User: The target is an anti-sigma factor antagonist, and the sequence shown may be one domain of it.
Target: MTQGQLKIDDETTPEATILRITGEVDLATVDTLVAAVEGAVPKQGNLILDLTGVEFMDSAGVAAVNRCRRLATAAETRMSLRCRAGGPVAQLMGWTGLDSLIEIELVDGPAPA
Starting minibinder: SIKEFLEELRGIVSDNNAPFVLYVIRDEIEELKAGESSPKVDELIDELEKVRQEAVRYGLKAKEIIEKAIEAVEKVQ

Predicted starting complex, target first:
Amino acid sequence: MTQGQLKIDDETTPEATILRITGEVDLATVDTLVAAVEGAVPKQGNLILDLTGVEFMDSAGVAAVNRCRRLATAAETRMSLRCRAGGPVAQLMGWTGLDSLIEIELVDGPAPA
Amino acid sequence: SIKEFLEELRGIVSDNNAPFVLYVIRDEIEELKAGESSPKVDELIDELEKVRQEAVRYGLKAKEIIEKAIEAVEKVQ
């Protein structure tokens, strides 16, 4: 089992900063995700966490997403998520109820190659 | 406020979400430690650590953990 694999790419436009996240979001990688969000919230525009490339997330990962939400709120930055409909992130957000606190865009179909 | 956040969380979680709630409480403790120190902040940190320890020791369910965390906040304030 692969552990600690997380890749984050950022793209900043006048409208938003997009953090594209691939791999696994778990106890071994959550600090990397949070640090990336901390670096992104001072930038211009809204913050989008694109989680469509996340293949695994556990309870530590969901809590980290919530921490990212709180960081964005404190910085007065609007944050939203993008994740695959029916994927592991969407299932966990629904299971924990966190999808009622965070704006989420569900995307259909397979992740881009 | 921390109390309002915990009340929101209580309204959305199920009892099976204890691991998620425990990580949320841990994150709140770390934020308190990173911020301005005071006797009340230190007391709140200590009380929240006790809630986490009890939750793990006795296998508390998510809503019970949140209720105890809310009580800890109210006790300090």
Structures and outcomes here are all computed; nothing has been measured. How does the F20H mutant, changed on helix 2, compare with this parent sequence?

Advisor: F20H is less likely to bind, by the model. In the parent sequence, Phe20 packs against the target's Val62, Ala63 and Thr96. The model cannot place His20 with confidence, so no replacement contact can be read. A likely reason is polarity: histidine suits this mostly apolar patch less well than phenylalanine. The parent sequence stays as it is.

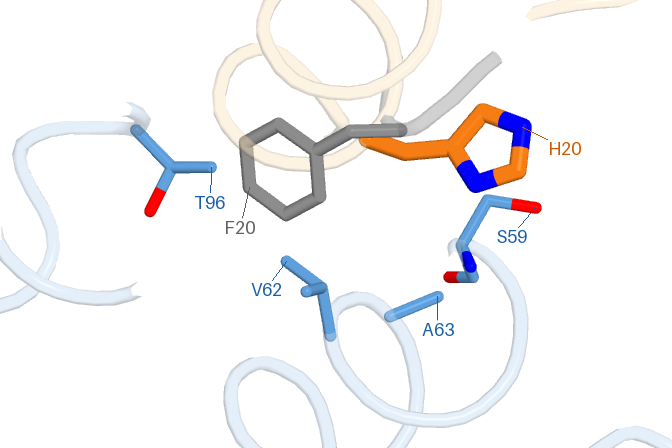
Close-up of F20H, with the old side chain in gray, the new one in orange and the target's Ser59, Val62, Ala63 and Thr96 in blue. Throughout, dashed lines are the polar contacts of just the one model drawn; only those that persist from model to model count as bonds in the text.

User: Further along helix 2 is Asp27. What does D27Y do?

Advisor: D27Y is predicted to impair binding. Asp27 lies against the target's Arg67, whereas the modelled position of Tyr27 is uncertain. Tyrosine is much larger and lacks aspartate's negative charge, which may be why it suits a place beside an arginine less well. The mutation is dropped.

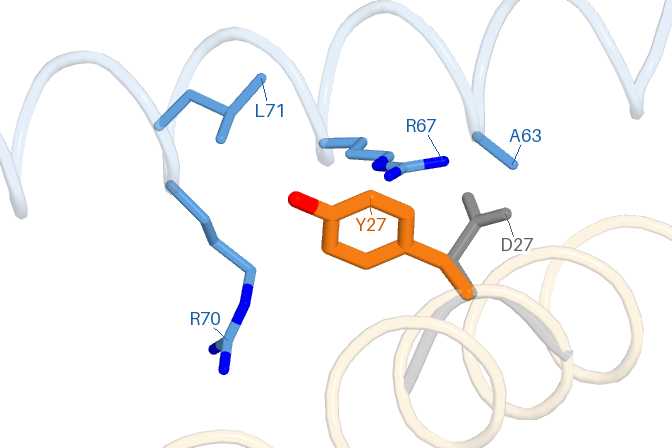
Close-up of D27Y, laid onto the earlier design's pose, with the target's Ala63, Arg67, Arg70 and Leu71.

User: And D27E, which keeps the negative charge?

Advisor: The D27E mutant is also less likely to bind, according to the model. Glu27 has no reliable placement, so the parent's contact with Arg67 is not clearly replaced. Since the charge is unchanged, the longer side chain may be the problem. Asp27 remains.

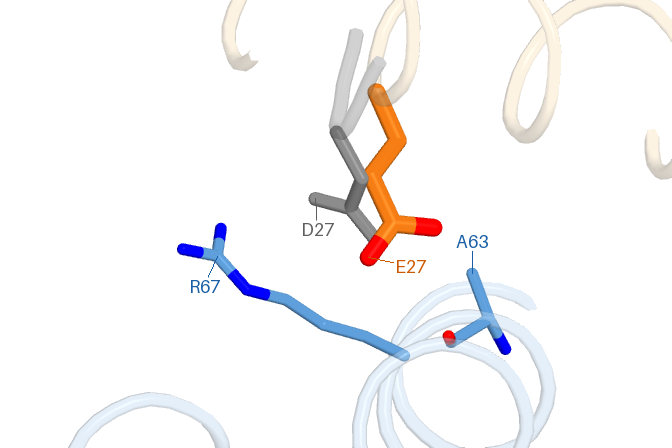
Close-up of D27E beside the target's Ala63 and Arg67.

User: What about Y23L, also on helix 2?

Advisor: With Y23L, the modelled interaction gets weaker. Tyr23 packs on the target's Leu27, Ser59 and Ala60, a mix of apolar and polar surface. Leu23 is not placed confidently. Leucine is smaller and has no hydroxyl, so it may serve this mixed surface less well. Tyr23 is retained.

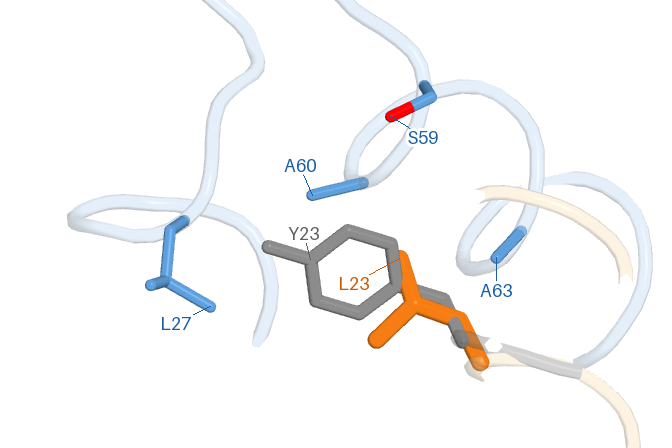
Close-up of Y23L with the target's Leu27, Ser59, Ala60 and Ala63.

User: Turning to helix 1, how does I12V fare?

Advisor: I12V is predicted to improve binding, and it is carried forward. Ile12 touches the target's Gly97, Leu98 and Leu101; Val12 keeps Gly97 and Leu101 but gives up Leu98. Nearby, the binder's Phe5 trades Asn66 for Thr73. The contact list alone would not predict a gain, though the smaller apolar side chain may simply fit better here.

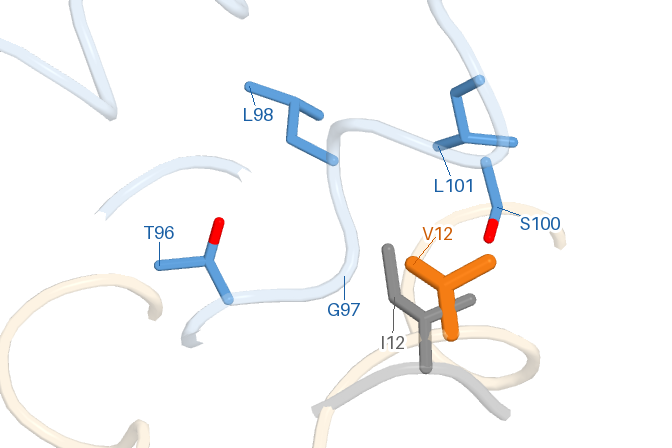
Close-up of I12V with the target's Thr96, Gly97, Leu98, Ser100 and Leu101.

User: With Val12 in the parent sequence, what does P19E do near the start of helix 2?

Advisor: P19E is predicted to be helpful, so Glu19 joins the parent sequence. Pro19 makes only slight contact with the target's Ser59, while Glu19 packs against it more fully. A longer, polar side chain probably suits that serine better than proline does.

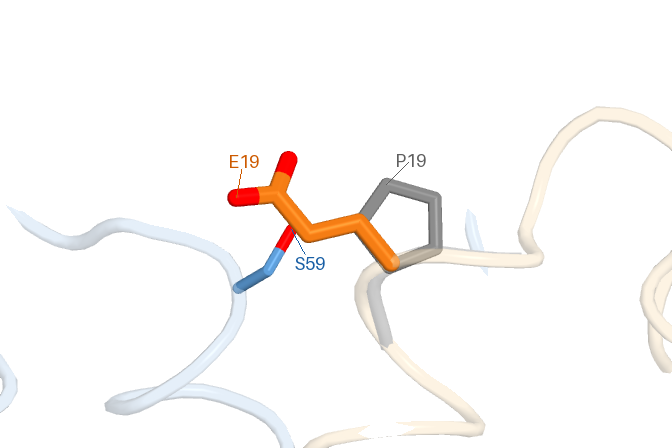
Close-up of P19E with the target's Ser59.

User: Next is the double mutant A18R/E19P, which puts proline back at 19 and arginine beside it.

Advisor: A18R/E19P is much less likely to bind, by the model. Pro19 returns to a marginal contact with the target's Ser59, in place of glutamate's fuller one. Neither Ala18 nor Arg18 holds a steady contact with the target. Losing Glu19 may contribute, but the pair was changed together, so the blame cannot be divided. Both mutations are discarded.

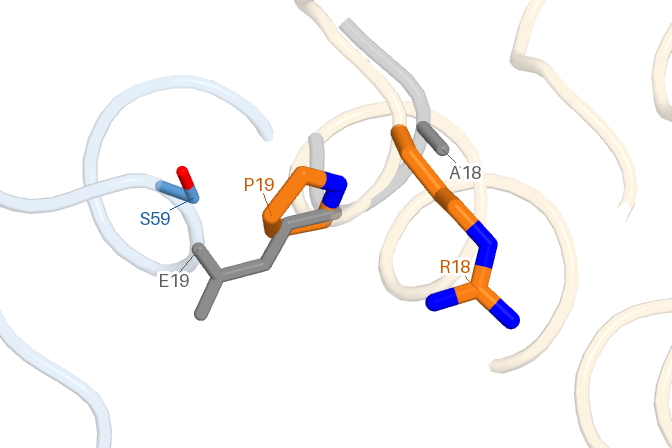
Close-up of A18R/E19P with the target's Ser59.

User: How about N16A, in the loop between helices 1 and 2?

Advisor: N16A is predicted to be strongly harmful. Yet Asn16 and Ala16 both make just a light contact with the target's Trp95. Elsewhere, the binder's Asn17 gains contact with Trp95 and Phe5 loses Arg69. These small shifts don't account for so large a drop. Asn16 stays.

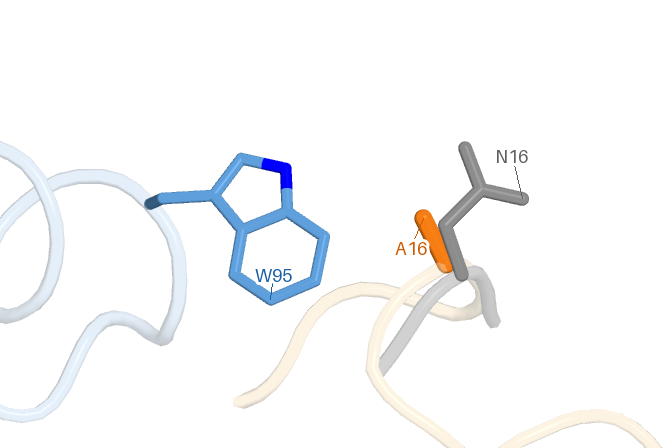
Close-up of N16A with the target's Trp95.

User: What happens in the triple mutant I2V/V13A/E28A, which shortens three side chains?

Advisor: For I2V/V13A/E28A, the modelled interaction gets far weaker. The clearest loss is at Glu28 on helix 2, whose salt bridge with the target's Arg70 is impossible for alanine. Ile2 and Val13 only graze Arg70 and Thr96, and none of the three new side chains is confidently placed. The missing charge is a plausible factor, but no single mutation is isolated. The parent sequence is unchanged.

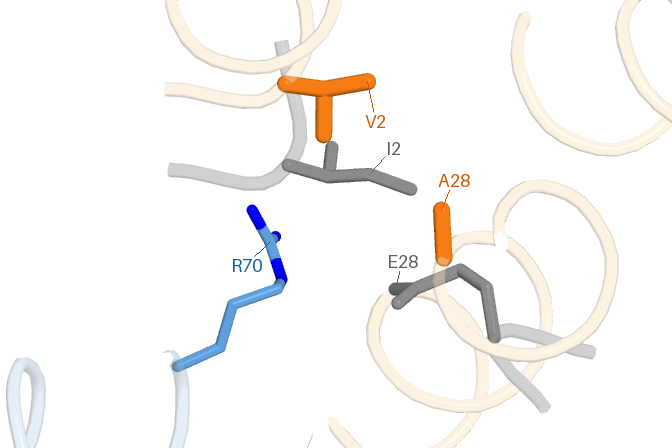
Close-up of I2V and E28A from the triple mutant, with the target's Arg70.

User: And F5W/E19H/F20M, spread over helices 1 and 2?

Advisor: F5W/E19H/F20M is predicted to impair binding severely. Phe5 contacts the target's Arg69, Arg70 and Thr73, but Trp5 keeps only Arg70. His19 has a weaker hold on Ser59 than Glu19 does. Met20 touches the same Val62, Ala63 and Thr96 as Phe20, so matching contacts do not guarantee a matching result. The combined test cannot say which mutation matters most, and none is kept.

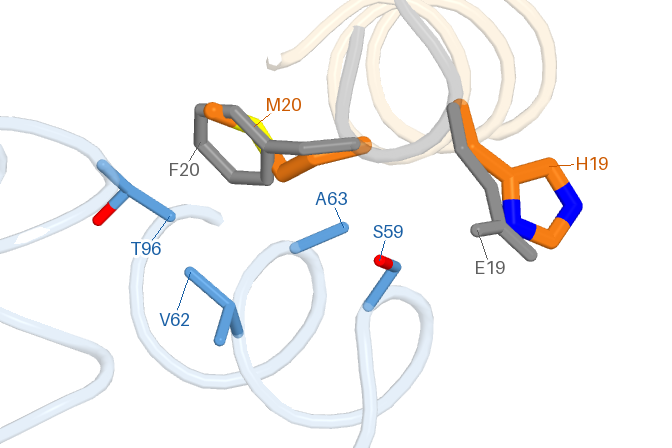
Close-up of E19H and F20M from the triple mutant, with the target's Ser59, Val62, Ala63 and Thr96.

User: Does Y23V/E28D, with two smaller side chains on helix 2, compare well with the parent sequence?

Advisor: Y23V/E28D is less likely to bind, by the model. Asp28 preserves the salt bridge with the target's Arg70. Val23, however, touches Ala63 instead of the Leu27, Ser59 and Ala60 reached by Tyr23. The loss of a large aromatic side chain is the likelier cause, in line with Y23L, but this pair doesn't prove it. Tyr23 and Glu28 remain.

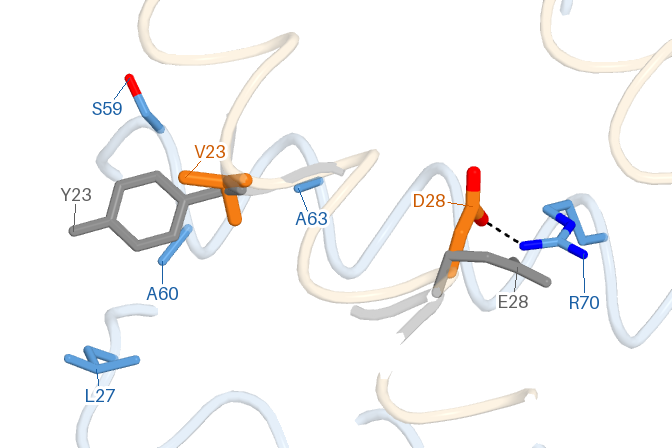
Close-up of Y23V/E28D with the target's Leu27, Ser59, Ala60, Ala63 and Arg70.

User: What about F5D/R57K, which puts an acid on helix 1 and makes a like-charged swap on helix 3?

Advisor: F5D/R57K is more likely to bind, by the model, and both mutations are carried forward. Asp5 contacts only the target's Arg70, whereas Phe5 also reached Arg69 and Thr73. The binder's Glu28 loses its salt bridge with Arg70 as well. Residue 57 has no steady target contact before or after. A negative charge near two arginines may outweigh the lost contact area, though the two mutations were not tested apart.

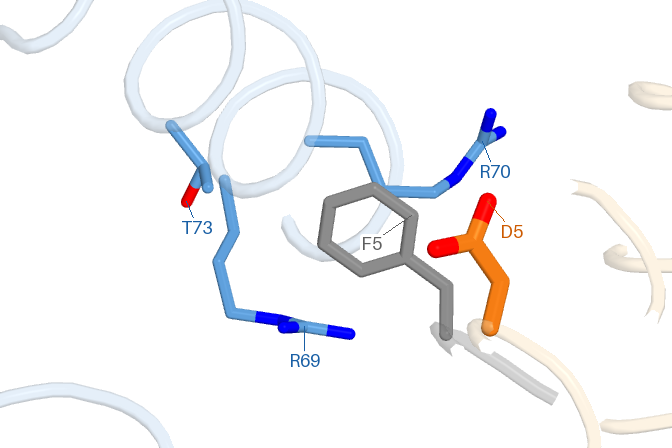
Close-up of F5D from the double mutant, with the target's Arg69, Arg70 and Thr73.

User: From that new parent sequence, how does F20I/E31N on helix 2 do?

Advisor: F20I/E31N is predicted to be very harmful. Phe20 covers the target's Val62, Ala63 and Thr96, and Glu31 forms salt bridges with Arg67 and Arg70. Neither replacement is placed with confidence. Asparagine cannot supply glutamate's charge, and isoleucine is not aromatic; either change could hurt, and the test doesn't separate them. Phe20 and Glu31 stay.

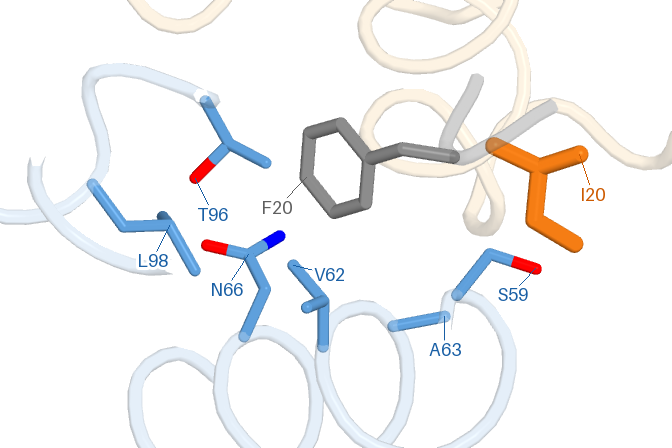
Close-up of F20I from the double mutant, with the target's Ser59, Val62, Ala63, Asn66, Thr96 and Leu98.

User: Position 12 is valine now. What does V12L do?

Advisor: V12L makes the modelled interaction much weaker, even though Leu12 keeps Gly97 and Leu101 on the target and adds Leu98. Glu28 also regains its salt bridge with Arg70, while Asp5 loses its contact there. More contacts do not mean a better prediction here. As with isoleucine, the extra bulk may fit less well than valine. Val12 is kept.

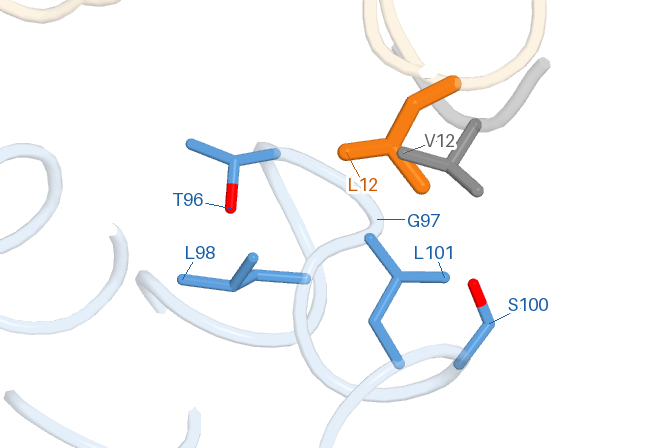
Close-up of V12L with the target's Thr96, Gly97, Leu98, Ser100 and Leu101.

User: And Y23G, which removes the side chain at 23 altogether?

Advisor: Y23G is much less likely to bind, the model indicates. Tyr23 now packs on the target's Ser59 and Ala60; Gly23 merely grazes Ala63. The binder's Glu19 also loses Ser59, while Asn16 gains Trp95. Glycine has no side chain to fill the space, which probably explains much of the drop. Tyr23 stays.

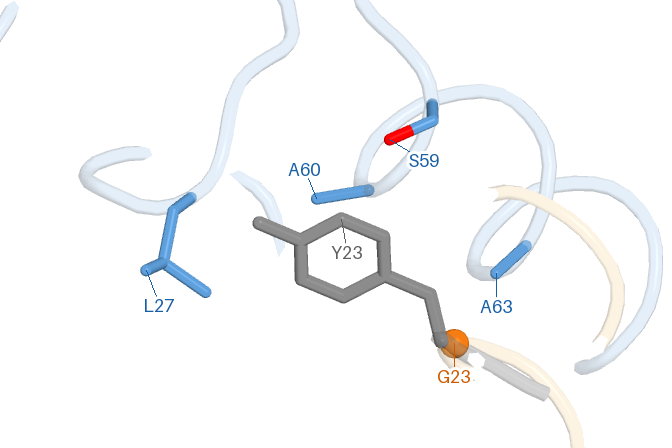
Close-up of Y23G with the target's Leu27, Ser59, Ala60 and Ala63.

User: What does N17Y/E28K do, with one mutation in the loop and one on helix 2?

Advisor: N17Y/E28K is predicted to be highly detrimental. The Asn17 side chain hydrogen-bonds to the backbone of the target's Trp95; Tyr17 instead packs on Trp95 and Thr96. At 28, a glutamate lightly touching Arg70 becomes a lysine near that same arginine. Like charges repel, so E28K is a reasonable suspect, but the lost hydrogen bond may matter too. Neither mutation is retained.

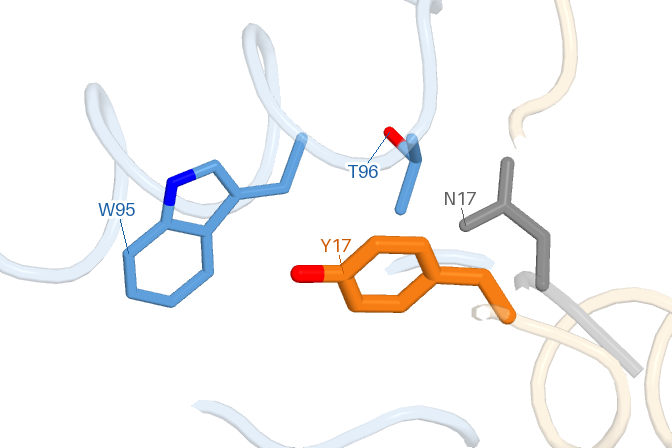
Close-up of N17Y from the double mutant, with the target's Trp95 and Thr96.

User: How does L9I/D27N/E28Y compare, with one mutation on helix 1 and two on helix 2?

Advisor: L9I/D27N/E28Y is predicted to strengthen binding, and all three mutations are carried forward. The Asn27 side chain hydrogen-bonds to the backbone of the target's Ala63 and packs on Arg67, where Asp27 made only light contacts. Tyr28 packs on Arg70, which Glu28 barely reached. Ile9, like Leu9, has only slight contacts. Asp5 also gains a hydrogen bond to Asn66 and a salt bridge with Arg69. The better contacts at 27 and 28 may drive the gain, but the three mutations' shares are unknown.

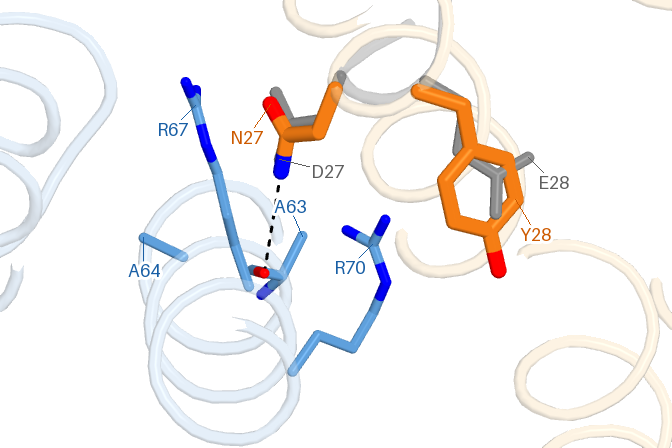
Close-up of D27N and E28Y from the triple mutant, with the target's Ala63, Ala64, Arg67 and Arg70.

User: Which sequence is the overall best?

Advisor: It is the last parent sequence, carrying F5D, L9I, I12V, P19E, D27N, E28Y and R57K. By the model, it is much more likely to bind than the starting design, and its interface is confidently predicted.
Final design: SIKEDLEEIRGVVSDNNAEFVLYVIRNYIEELKAGESSPKVDELIDELEKVRQEAVKYGLKAKEIIEKAIEAVEKVQ

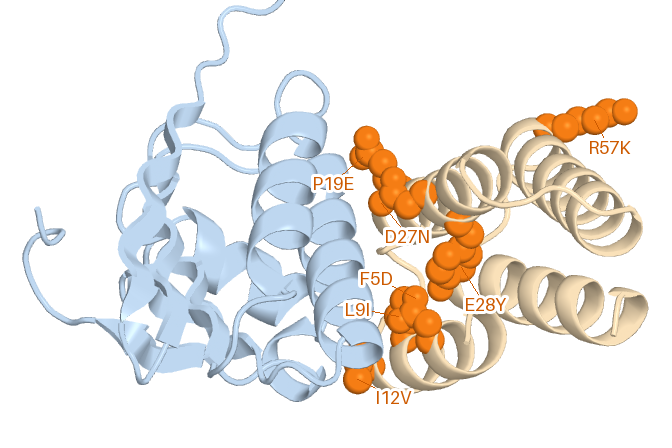
The whole final complex, with the target in pale blue, the binder in pale orange and the side chains that differ from the start as orange spheres.

User: So what does this target want from a binder?

Advisor: The predictions favor a compact apolar contact flanked by acids. On helix 1, valine at 12 suits Gly97 and Leu101 better than the bulkier isoleucine or leucine. On helix 2, phenylalanine at 20 belongs against Val62, Ala63 and Thr96: histidine alone does worse, as do the combinations containing methionine or isoleucine. Tyrosine at 23 should cover Ser59 and Ala60; leucine and glycine each fall short on their own.

Around Arg67, Arg69 and Arg70, negative charge looks useful. Asp5, Glu8 and Glu31 all form salt bridges there in the final model, though Glu8 was never varied and the evidence for the other two comes from combined mutations. Position 28 need not be acidic, since tyrosine appears in the best design, but lysine beside Arg70 is a poor bet.

Polar side chains matter at the edges. Glutamate at 19 suits Ser59 better than proline. Asparagine at 27 is promising, again only as part of a combination, while tyrosine and glutamate do worse there. In the loop, keep Asn16, for reasons the contacts leave unclear, and preferably Asn17. Above all, avoid judging a mutation by its number of contacts: V12L adds one and is still predicted to be much worse.